Designing a minibinder against the NTR domain of secreted frizzled-related protein 2

The surface this binder covers, on the NTR domain of mouse secreted frizzled-related protein 2, consists of an exposed strand edge bearing a tyrosine and a neighboring loop rich in acidic and amide side chains.

Target sequence: CEACKTKNEDDNDIMETLCKNDFALKIKVKEITYINRDTKIILETKSKTIYKLNGVSERDLKKSVLWLKDSLQCTCEEMNDINAPYLVMGQKQGGELVITSVKRWQKGQREFKRISRSIRKLQC

Starting binder, 87 residues: GPDRINLSEETTRRFIARARRGLVEITVFLEDGAIRIIVRDARGRPIALGKITDPNDAELLREVLEMIGRQFGIELIEEFIRFVLSQ

Here is the predicted structure of the unmutated complex.
Amino acid sequence: CEACKTKNEDDNDIMETLCKNDFALKIKVKEITYINRDTKIILETKSKTIYKLNGVSERDLKKSVLWLKDSLQCTCEEMNDINAPYLVMGQKQGGELVITSVKRWQKGQREFKRISRSIRKLQC
Amino acid sequence: GPDRINLSEETTRRFIARARRGLVEITVFLEDGAIRIIVRDARGRPIALGKITDPNDAELLREVLEMIGRQFGIELIEEFIRFVLSQ
């Protein structure tokens, strides 16, 4: 699945990706539930950092649920530590928040410093 | 016959195997009417957690364990799957 494919991106690519998605969040996972070949990801309530919301309400986020669609065929090597935080981006689809990109967040990495800078300059 | 989930409230199915980053332990057990799946690293830390809410969905359990096997590169995961899904 495309959500789990990791690519190195420059600042312009990061801004383009941020603009295409409805949300960008730093999260921690509380629980993973598998339903009908999808993965339901339940978030830690107090560990969310919001970088972008577009058409996504606080009520949507209060549900604390994100989905990976058709995920059982997916090999997500990035998600190899349930205790780690993740940067997730995605779109609101049919009332659900659907992940389109997931990366393991590593504090102090140059990539995530670039993402933080790009978010502050974001103009869509 | 069809695949059946070979678990009870008092039973934990456990598998220790080589994976991409070293030895892991996979445990599968019932808790609160749901199937729980935990993958632990060589030091015993949980590195993956999963839940299947329908404890009788043998096909979903098989698919989830196959996905976990690919995600971590777990050797011989199919043998563990057959052990958990008795026929």
């Amino acid at each position: 699945c495309e959500a789990c494919k990791t690519k190195n991106e420059d600042d312009n690519d990061i801004m383009e990706t941020l603009c295409k998605n409805d949300f960008a969040l730093k999260i921690k996972v509380k629980e993973i539930t598998y339903i009908n070949r999808d993965t339901k990801i339940i978030l830690e309530t107090k560990s969310k950092t919001i970088y972008k919301l577009n058409g996504v309400s606080e009520r949507d986020l209060k549900k604390s649920v994100l989905w990976l669609k058709d995920s059982l065929q997916c090999t997500c090597e990035e998600m190899n530590d349930i205790n780690a935080p993740y940067l997730v981006m995605g779109q609101k689809q049919g009332g659900e928040l659907v992940i389109t990109s997931v990366k393991r967040w590593q504090k102090g990495q140059r990539e995530f410093k670039r993402i933080s800078r790009s978010i502050r300059k974001l103009q869509c | 016959g069809p695949d059946r989930i070979n678990l009870s409230e008092e039973t934990t199915r456990r598998f220790i195997a080589r994976a991409r980053r070293g030895l892991v332990e996979i445990t599968v057990f019932l808790e609160d009417g749901a199937i729980r799946i935990i993958v632990r690293d060589a030091r015993g830390r949980p590195i993956a957690l999963g839940k299947i809410t329908d404890p009788n969905d043998a096909e979903l359990l098989r698919e989830v364990l196959e996905m976990i096997g690919r995600q971590f590169g777990i050797e011989l995961i199919e043998e563990f799957i057959r052990f958990v899904l008795s026929q």

The binder's fourth strand forms backbone hydrogen bonds with target Ile32, Tyr34 and Ile82, while its helix lies over target Tyr34 and reaches the loop. All structures and binding effects here are computed, and none has been tested experimentally. Each trial mutates the parent, meaning the best design so far.

Trial 1 makes E63W and R70L in the helix, where Glu63 forms a salt bridge with target Arg37 and Arg70 hydrogen-bonds to the backbone of target Leu72. Predicted affinity decreases sharply. The binder cannot be placed reliably, so its contacts offer no explanation.

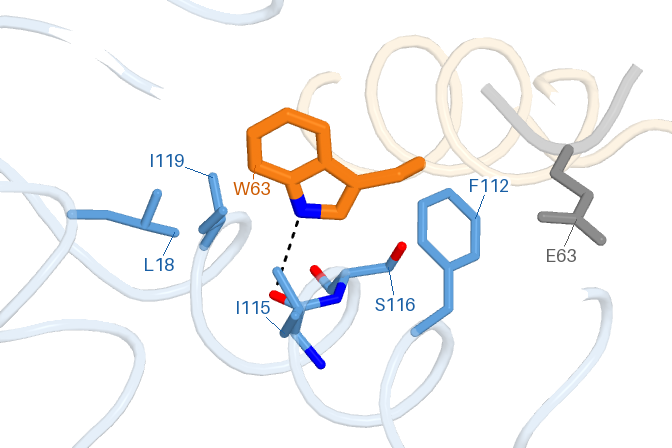
Close-up of E63W near target Phe112 and Ile115, with the parent overlaid on the new pose, the old side chain gray, the new one orange and target residues blue. Throughout, dashed lines are the polar contacts of just the one model drawn; the text counts only contacts that most of the models share.

Trial 2, M67V, changes a helix residue that rests against target Tyr34 and Leu72. It is predicted to weaken binding greatly. Again no dependable pose emerges, and the cause stays uncertain.

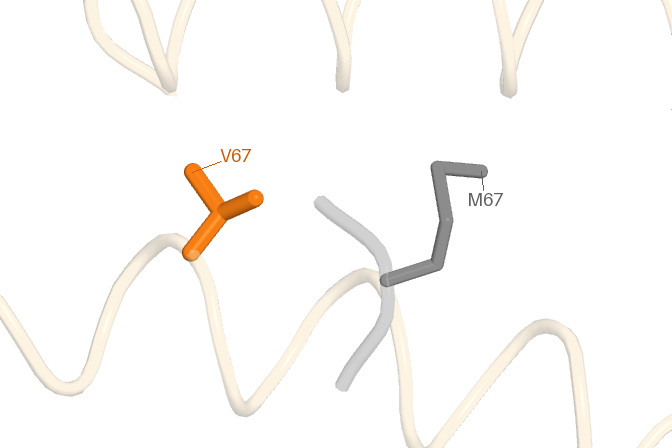
Close-up of M67V, with the parent overlaid on the new pose.

In trial 3, G50V replaces a fourth-strand glycine that only grazes target Ile32 and Tyr34. Predicted affinity increases slightly, and this becomes the parent. Val50 packs against Tyr34, plausibly filling space that glycine leaves empty. The binder shifts, pairing its Arg36 with target Glu31 and laying its Lys51 against target Thr33, while the helix loses contacts with target Leu72.

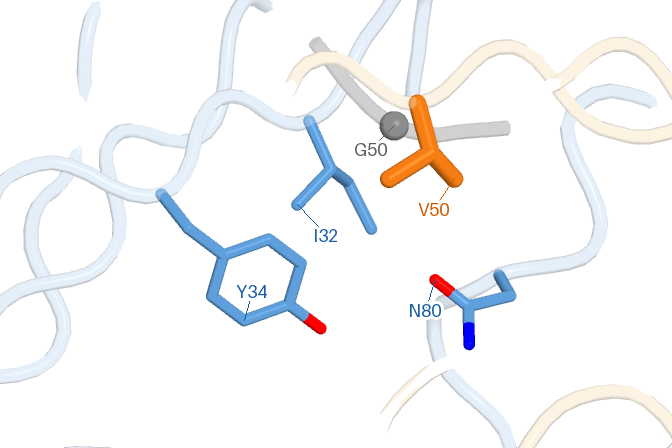
G50V beside target Ile32, Tyr34 and Asn80.

Trial 4 combines L49T, M67N and Q71I. On the strand, Leu49 touches target Glu31 and Ile82; on the helix, Met67 now meets target Thr75 and Glu77, and Gln71 meets target Glu77, Glu78 and Asn80. Predicted affinity is essentially unchanged, and the parent stays. In a shifted pose, Thr49 hydrogen-bonds to target Thr33, Asn67 bonds to target Tyr34 and Thr75, and Ile71 rests on Thr75. Losses, including the salt bridge to Glu31, may cancel these gains.

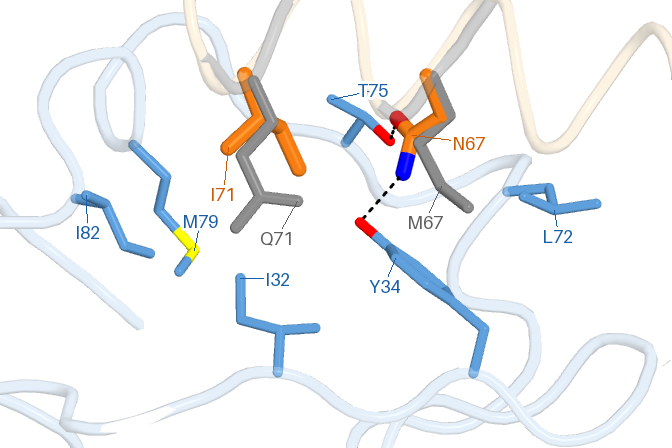
Q71I and M67N near target Tyr34, Leu72 and Thr75, with the parent overlaid.

Trial 5 makes E63L, M67Q and Q71E along the helix. Glu63 only brushes target Leu72, while Met67 and Gln71 hold the loop contacts just described. The set is predicted to strengthen binding and is carried forward. Gln67 hydrogen-bonds to target Tyr34, Glu71 forms a salt bridge with target Arg104, and Leu63 remains peripheral. The new polar pairs may account for the gain, though no mutation is isolated.

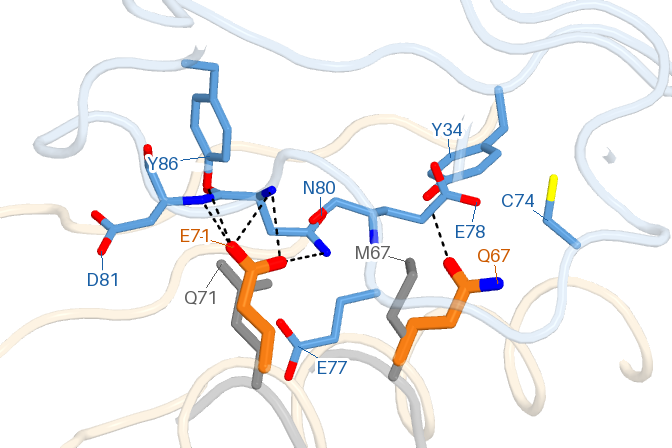
Q71E and M67Q among target Tyr34, Glu77, Glu78 and Asn80.

Trial 6 introduces L49Q, T53Y and E71M. Leu49 lies against target Glu31 and Ile82, Thr53 just beyond the strand hydrogen-bonds to the backbone of target Tyr34, and Glu71 pairs with target Arg104. Predicted affinity decreases. Gln49 loses Ile82, Tyr53 keeps the backbone pairing but not threonine's additional hydrogen bond, and Met71 touches target Glu78 and Asn80 without a salt bridge. Any of these losses could contribute.

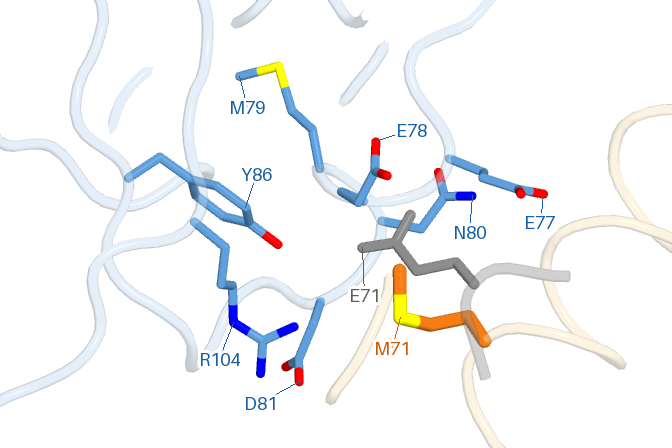
E71M near target Glu78, Asn80 and Arg104.

Trial 7 tests I47L, L49V and Q67L. On the strand, Ile47 pairs with the backbone of target Ile82, which Leu49 also touches, while Gln67 hydrogen-bonds to target Tyr34. The result is a large decrease in predicted affinity. Leu47 touches Ile82 without pairing, Val49 moves toward target Thr33, and Leu67 rests on target Tyr34 and Leu72. Even conservative substitutions can apparently displace the strand.

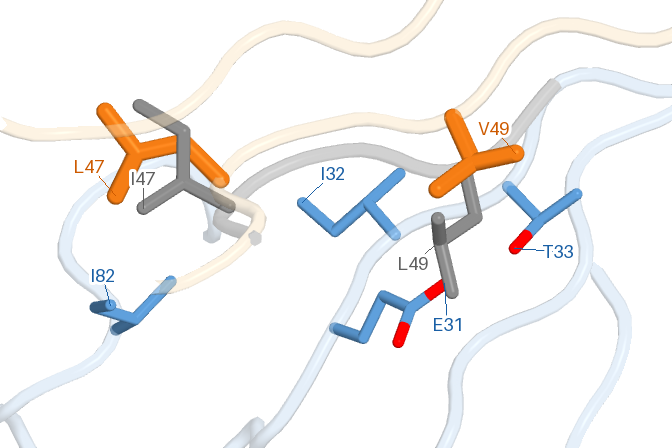
L49V and I47L near target Glu31, Thr33 and Ile82, with the parent overlaid.

Trial 8 makes I47Y and K51W. Ile47 pairs with target Ile82, and Lys51 pairs with target Ile32 and Tyr34 while lying across Thr33. Binding is predicted to weaken greatly. In a different pose, Tyr47 pairs with target Ile32, and Trp51 with target Tyr34 and Asn36. The register, meaning which residues face each other across the strands, has slipped, perhaps to accommodate the bulky rings.

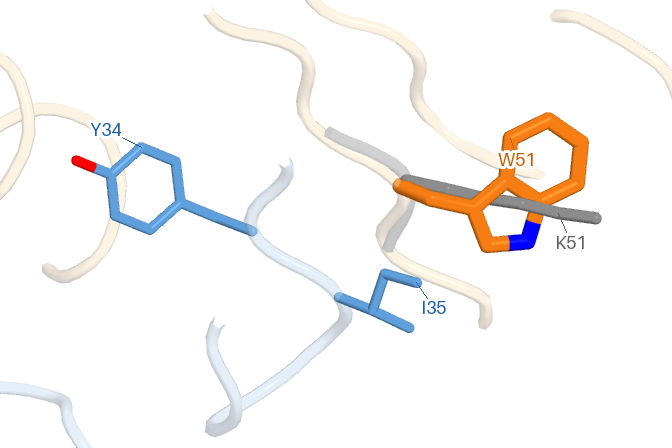
K51W beside target Tyr34 and Ile35, with the parent overlaid.

In trial 9, R36K alters the third-strand arginine paired with target Glu31, and P46T alters a loop proline whose backbone bonds to target Asn83. Predicted affinity decreases steeply. The binder sits differently, with Lys36 finding no stable partner and Thr46 making little contact. Arginine's reach or proline's rigidity may help hold the parent's arrangement.

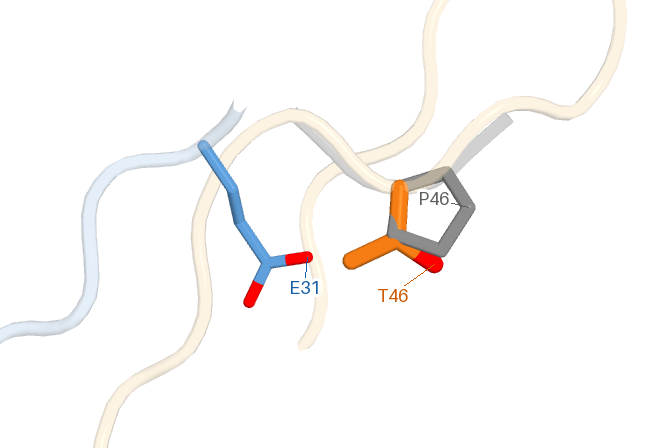
P46T near target Glu31, with the parent overlaid.

Trial 10, R21M, changes a loop arginine that forms a salt bridge with target Asp81 but also lies near positively charged target Arg104. This is predicted to weaken binding. Met21 makes no lasting contact, and binder Gln67 and Phe72 lose their holds on target Tyr34 and Asp81. The attraction seems to outweigh the nearby repulsion.

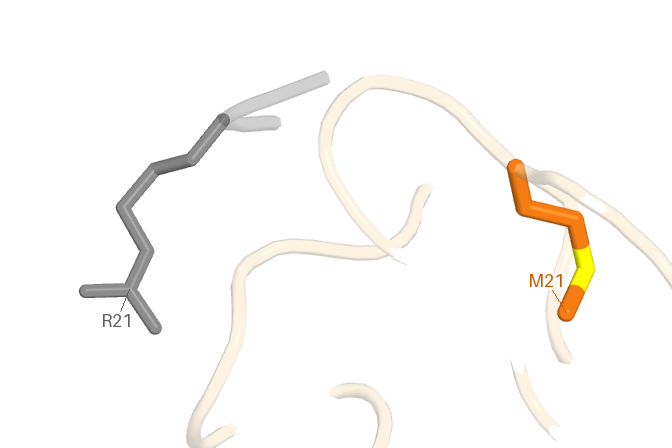
Close-up of R21M, with the parent overlaid on the new pose.

Trial 11 combines I47V, L49H and V64Y. Ile47 and Leu49 both engage target Ile82, and Val64 in the helix sits against target Tyr34. Predicted affinity decreases greatly. In a different pose, Val47 comes away, His49 hydrogen-bonds to target Glu31 and pairs with Tyr34, and Tyr64 reaches target Asn36. These bonds apparently cannot compensate for the altered register.

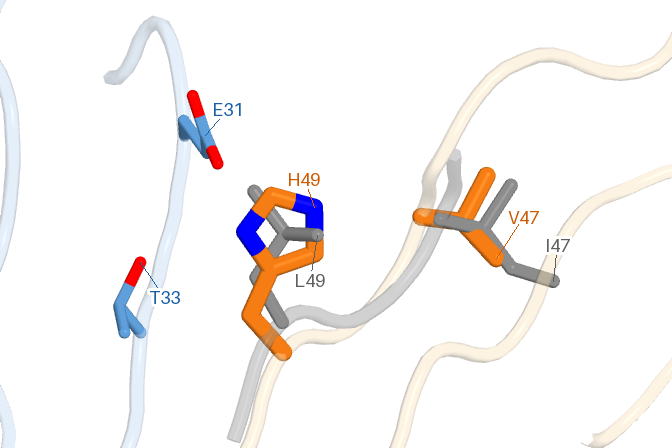
L49H and I47V near target Glu31 and Thr33, with the parent overlaid.

Trial 12 makes K51M alone, at the strand lysine lying across target Thr33. It is predicted to weaken binding severely. Met51 pairs with target Tyr34 and Asn36, as tryptophan does, and the binder loses its salt bridge to target Glu31 and backbone pairing with target Ile82. Any of these residues can form backbone bonds, so the lysine side chain probably helps select the register.

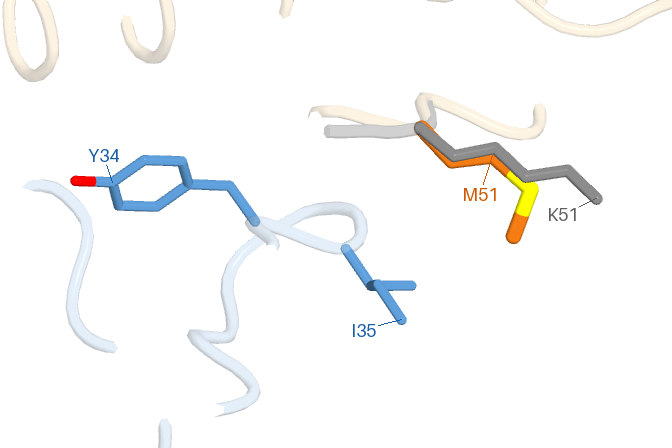
K51M beside target Tyr34 and Ile35, with the parent overlaid.

Trial 13 makes Q67A and E71R, where Gln67 bonds to target Tyr34 and Glu71 pairs with target Arg104. Predicted affinity increases, and both mutations enter the parent. Ala67 rests on target Glu77, while Arg71 lies along target Glu77, Glu78 and Asn80 and forms a salt bridge with Asp81. A long, positive side chain plausibly suits this acidic loop despite nearby Arg104, although alanine's share cannot be separated.

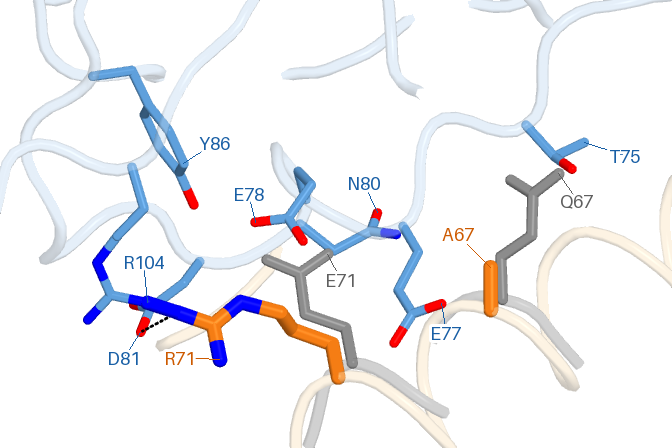
E71R and Q67A among target Glu77, Glu78, Asn80, Asp81 and Arg104.

Trial 14 tests A48T and L60M. Ala48 on the strand scarcely reaches target Asn80 and Ile82, and Leu60 on the helix touches target Tyr34. Predicted affinity holds about level, so the parent stays. Thr48 hydrogen-bonds to the Asn80 backbone, Met60 keeps the tyrosine contact, and binder Asp57 pairs with target Arg37. Why the added contacts bring no gain is unclear.

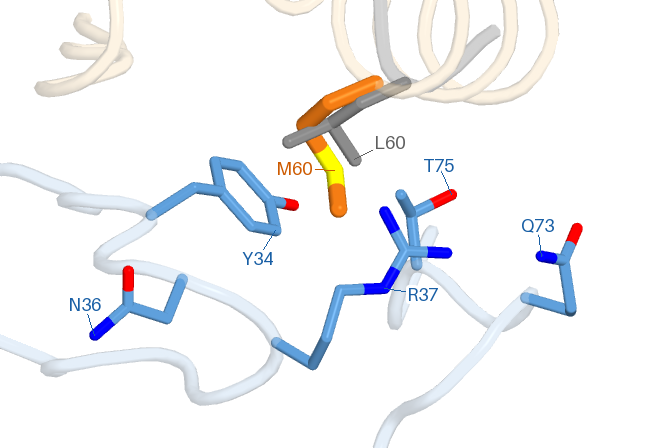
L60M near target Tyr34, Asn36 and Arg37.

In trial 15, V64T puts a hydroxyl in place of a methyl group on the helix valine touching target Tyr34. A large decrease in predicted affinity follows. Thr64 hardly reaches the ring, and binder Arg71 and Phe72 lose target Asn80. Since the two side chains are similar in shape, nonpolar character probably matters here.

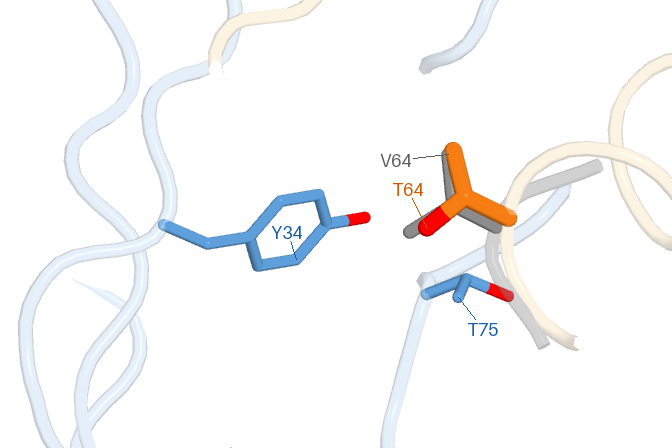
V64T beside target Tyr34 and Thr75.

Trial 16 combines K51L and R71N, changing the lysine over target Thr33 and the arginine along the acidic loop. The pair is predicted to weaken binding greatly. In a different pose, Leu51 pairs with target Tyr34 and Asn36, and Asn71 bonds to target Tyr34 and Asn80. The slipped register and the lost salt bridge to target Asp81 are both likely costs.

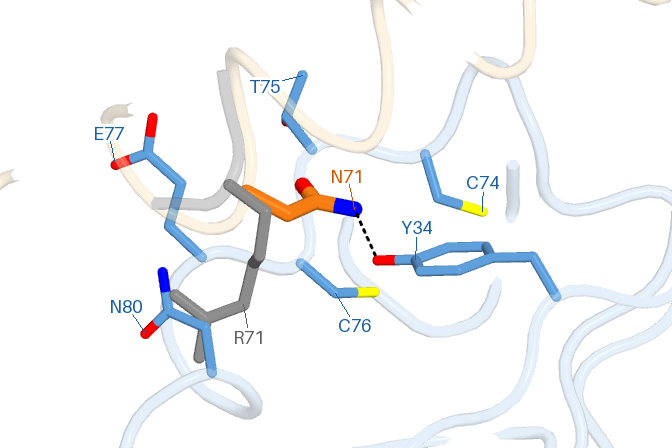
R71N near target Tyr34, Glu77 and Asn80, with the parent overlaid.

Trial 17 makes K51Q and V64L, at residues resting on target Thr33 and Tyr34, respectively. Predicted affinity decreases sharply. Leu64 still touches Tyr34, but the pose changes and Gln51 pairs with target Tyr34 and Asn36. A neutral polar side chain seems no more able to hold the register than a hydrophobic one.

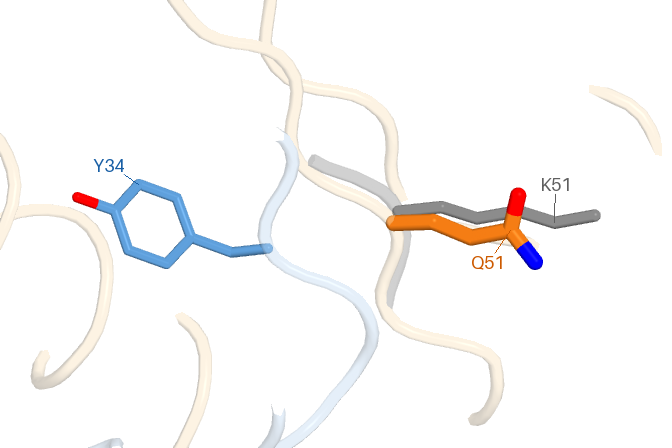
K51Q beside target Tyr34, with the parent overlaid.

Trial 18 introduces T53A and A67Q. Thr53 bonds to the backbone of target Tyr34, and Ala67 touches target Glu77. Binding is predicted to weaken greatly. Ala53 keeps the backbone pairing but lacks the hydroxyl bond, Gln67 bonds to target Tyr34 and Cys74, and binder Arg70 and Arg71 lose their packing against Glu77. The missing hydroxyl, the disturbed loop contacts or both may be responsible.

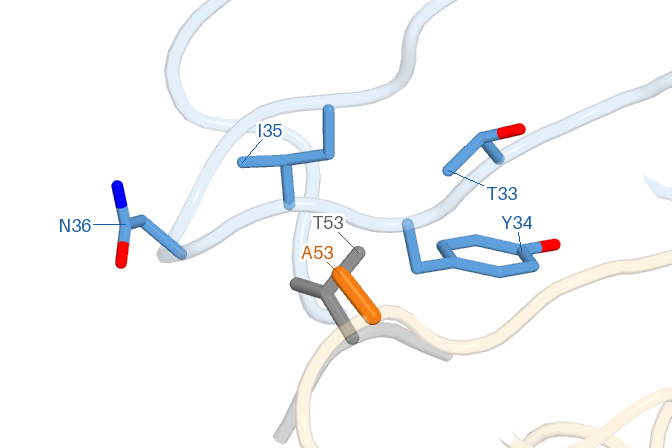
T53A near target Thr33, Tyr34, Ile35 and Asn36.

The best design is that of trial 13, which differs from the start by G50V, E63L, M67A and Q71R. Its predicted affinity is far higher than the starting binder's, and its interface is modeled with confidence.

Final sequence: GPDRINLSEETTRRFIARARRGLVEITVFLEDGAIRIIVRDARGRPIALVKITDPNDAELLRLVLEAIGRRFGIELIEEFIRFVLSQ

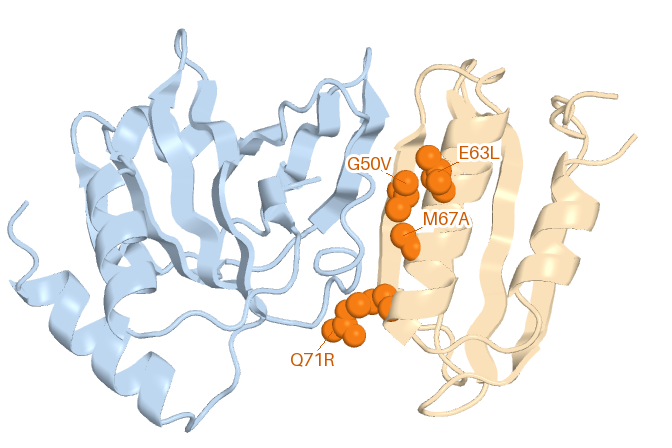
The final complex, with the target pale blue, the binder pale orange and side chains that differ from the start as orange spheres.

The predictions favor a binder that holds its strand in one register, with the backbones of Ile47, Leu49, Lys51 and Thr53 bonded to target Ile82, Ile32 and Tyr34. Lysine is preferred at binder position 51, where every replacement tried comes with a slipped strand. Binder Arg36 adds a salt bridge to target Glu31, and the Thr53 hydroxyl probably secures the strand's end.

Around target Tyr34, the models favor nonpolar side chains, supplied by binder Val50, Leu60 and Val64. Toward the acidic loop, they favor a small Ala67 together with Arg70 and Arg71, which pair with target Glu77 and Asp81, while binder Phe72 packs alongside and Arg21 is worth keeping. The changes to avoid are replacing Lys51, making position 64 polar, and trading the established strand pairing for new contacts, since added hydrogen bonds do not by themselves raise predicted affinity.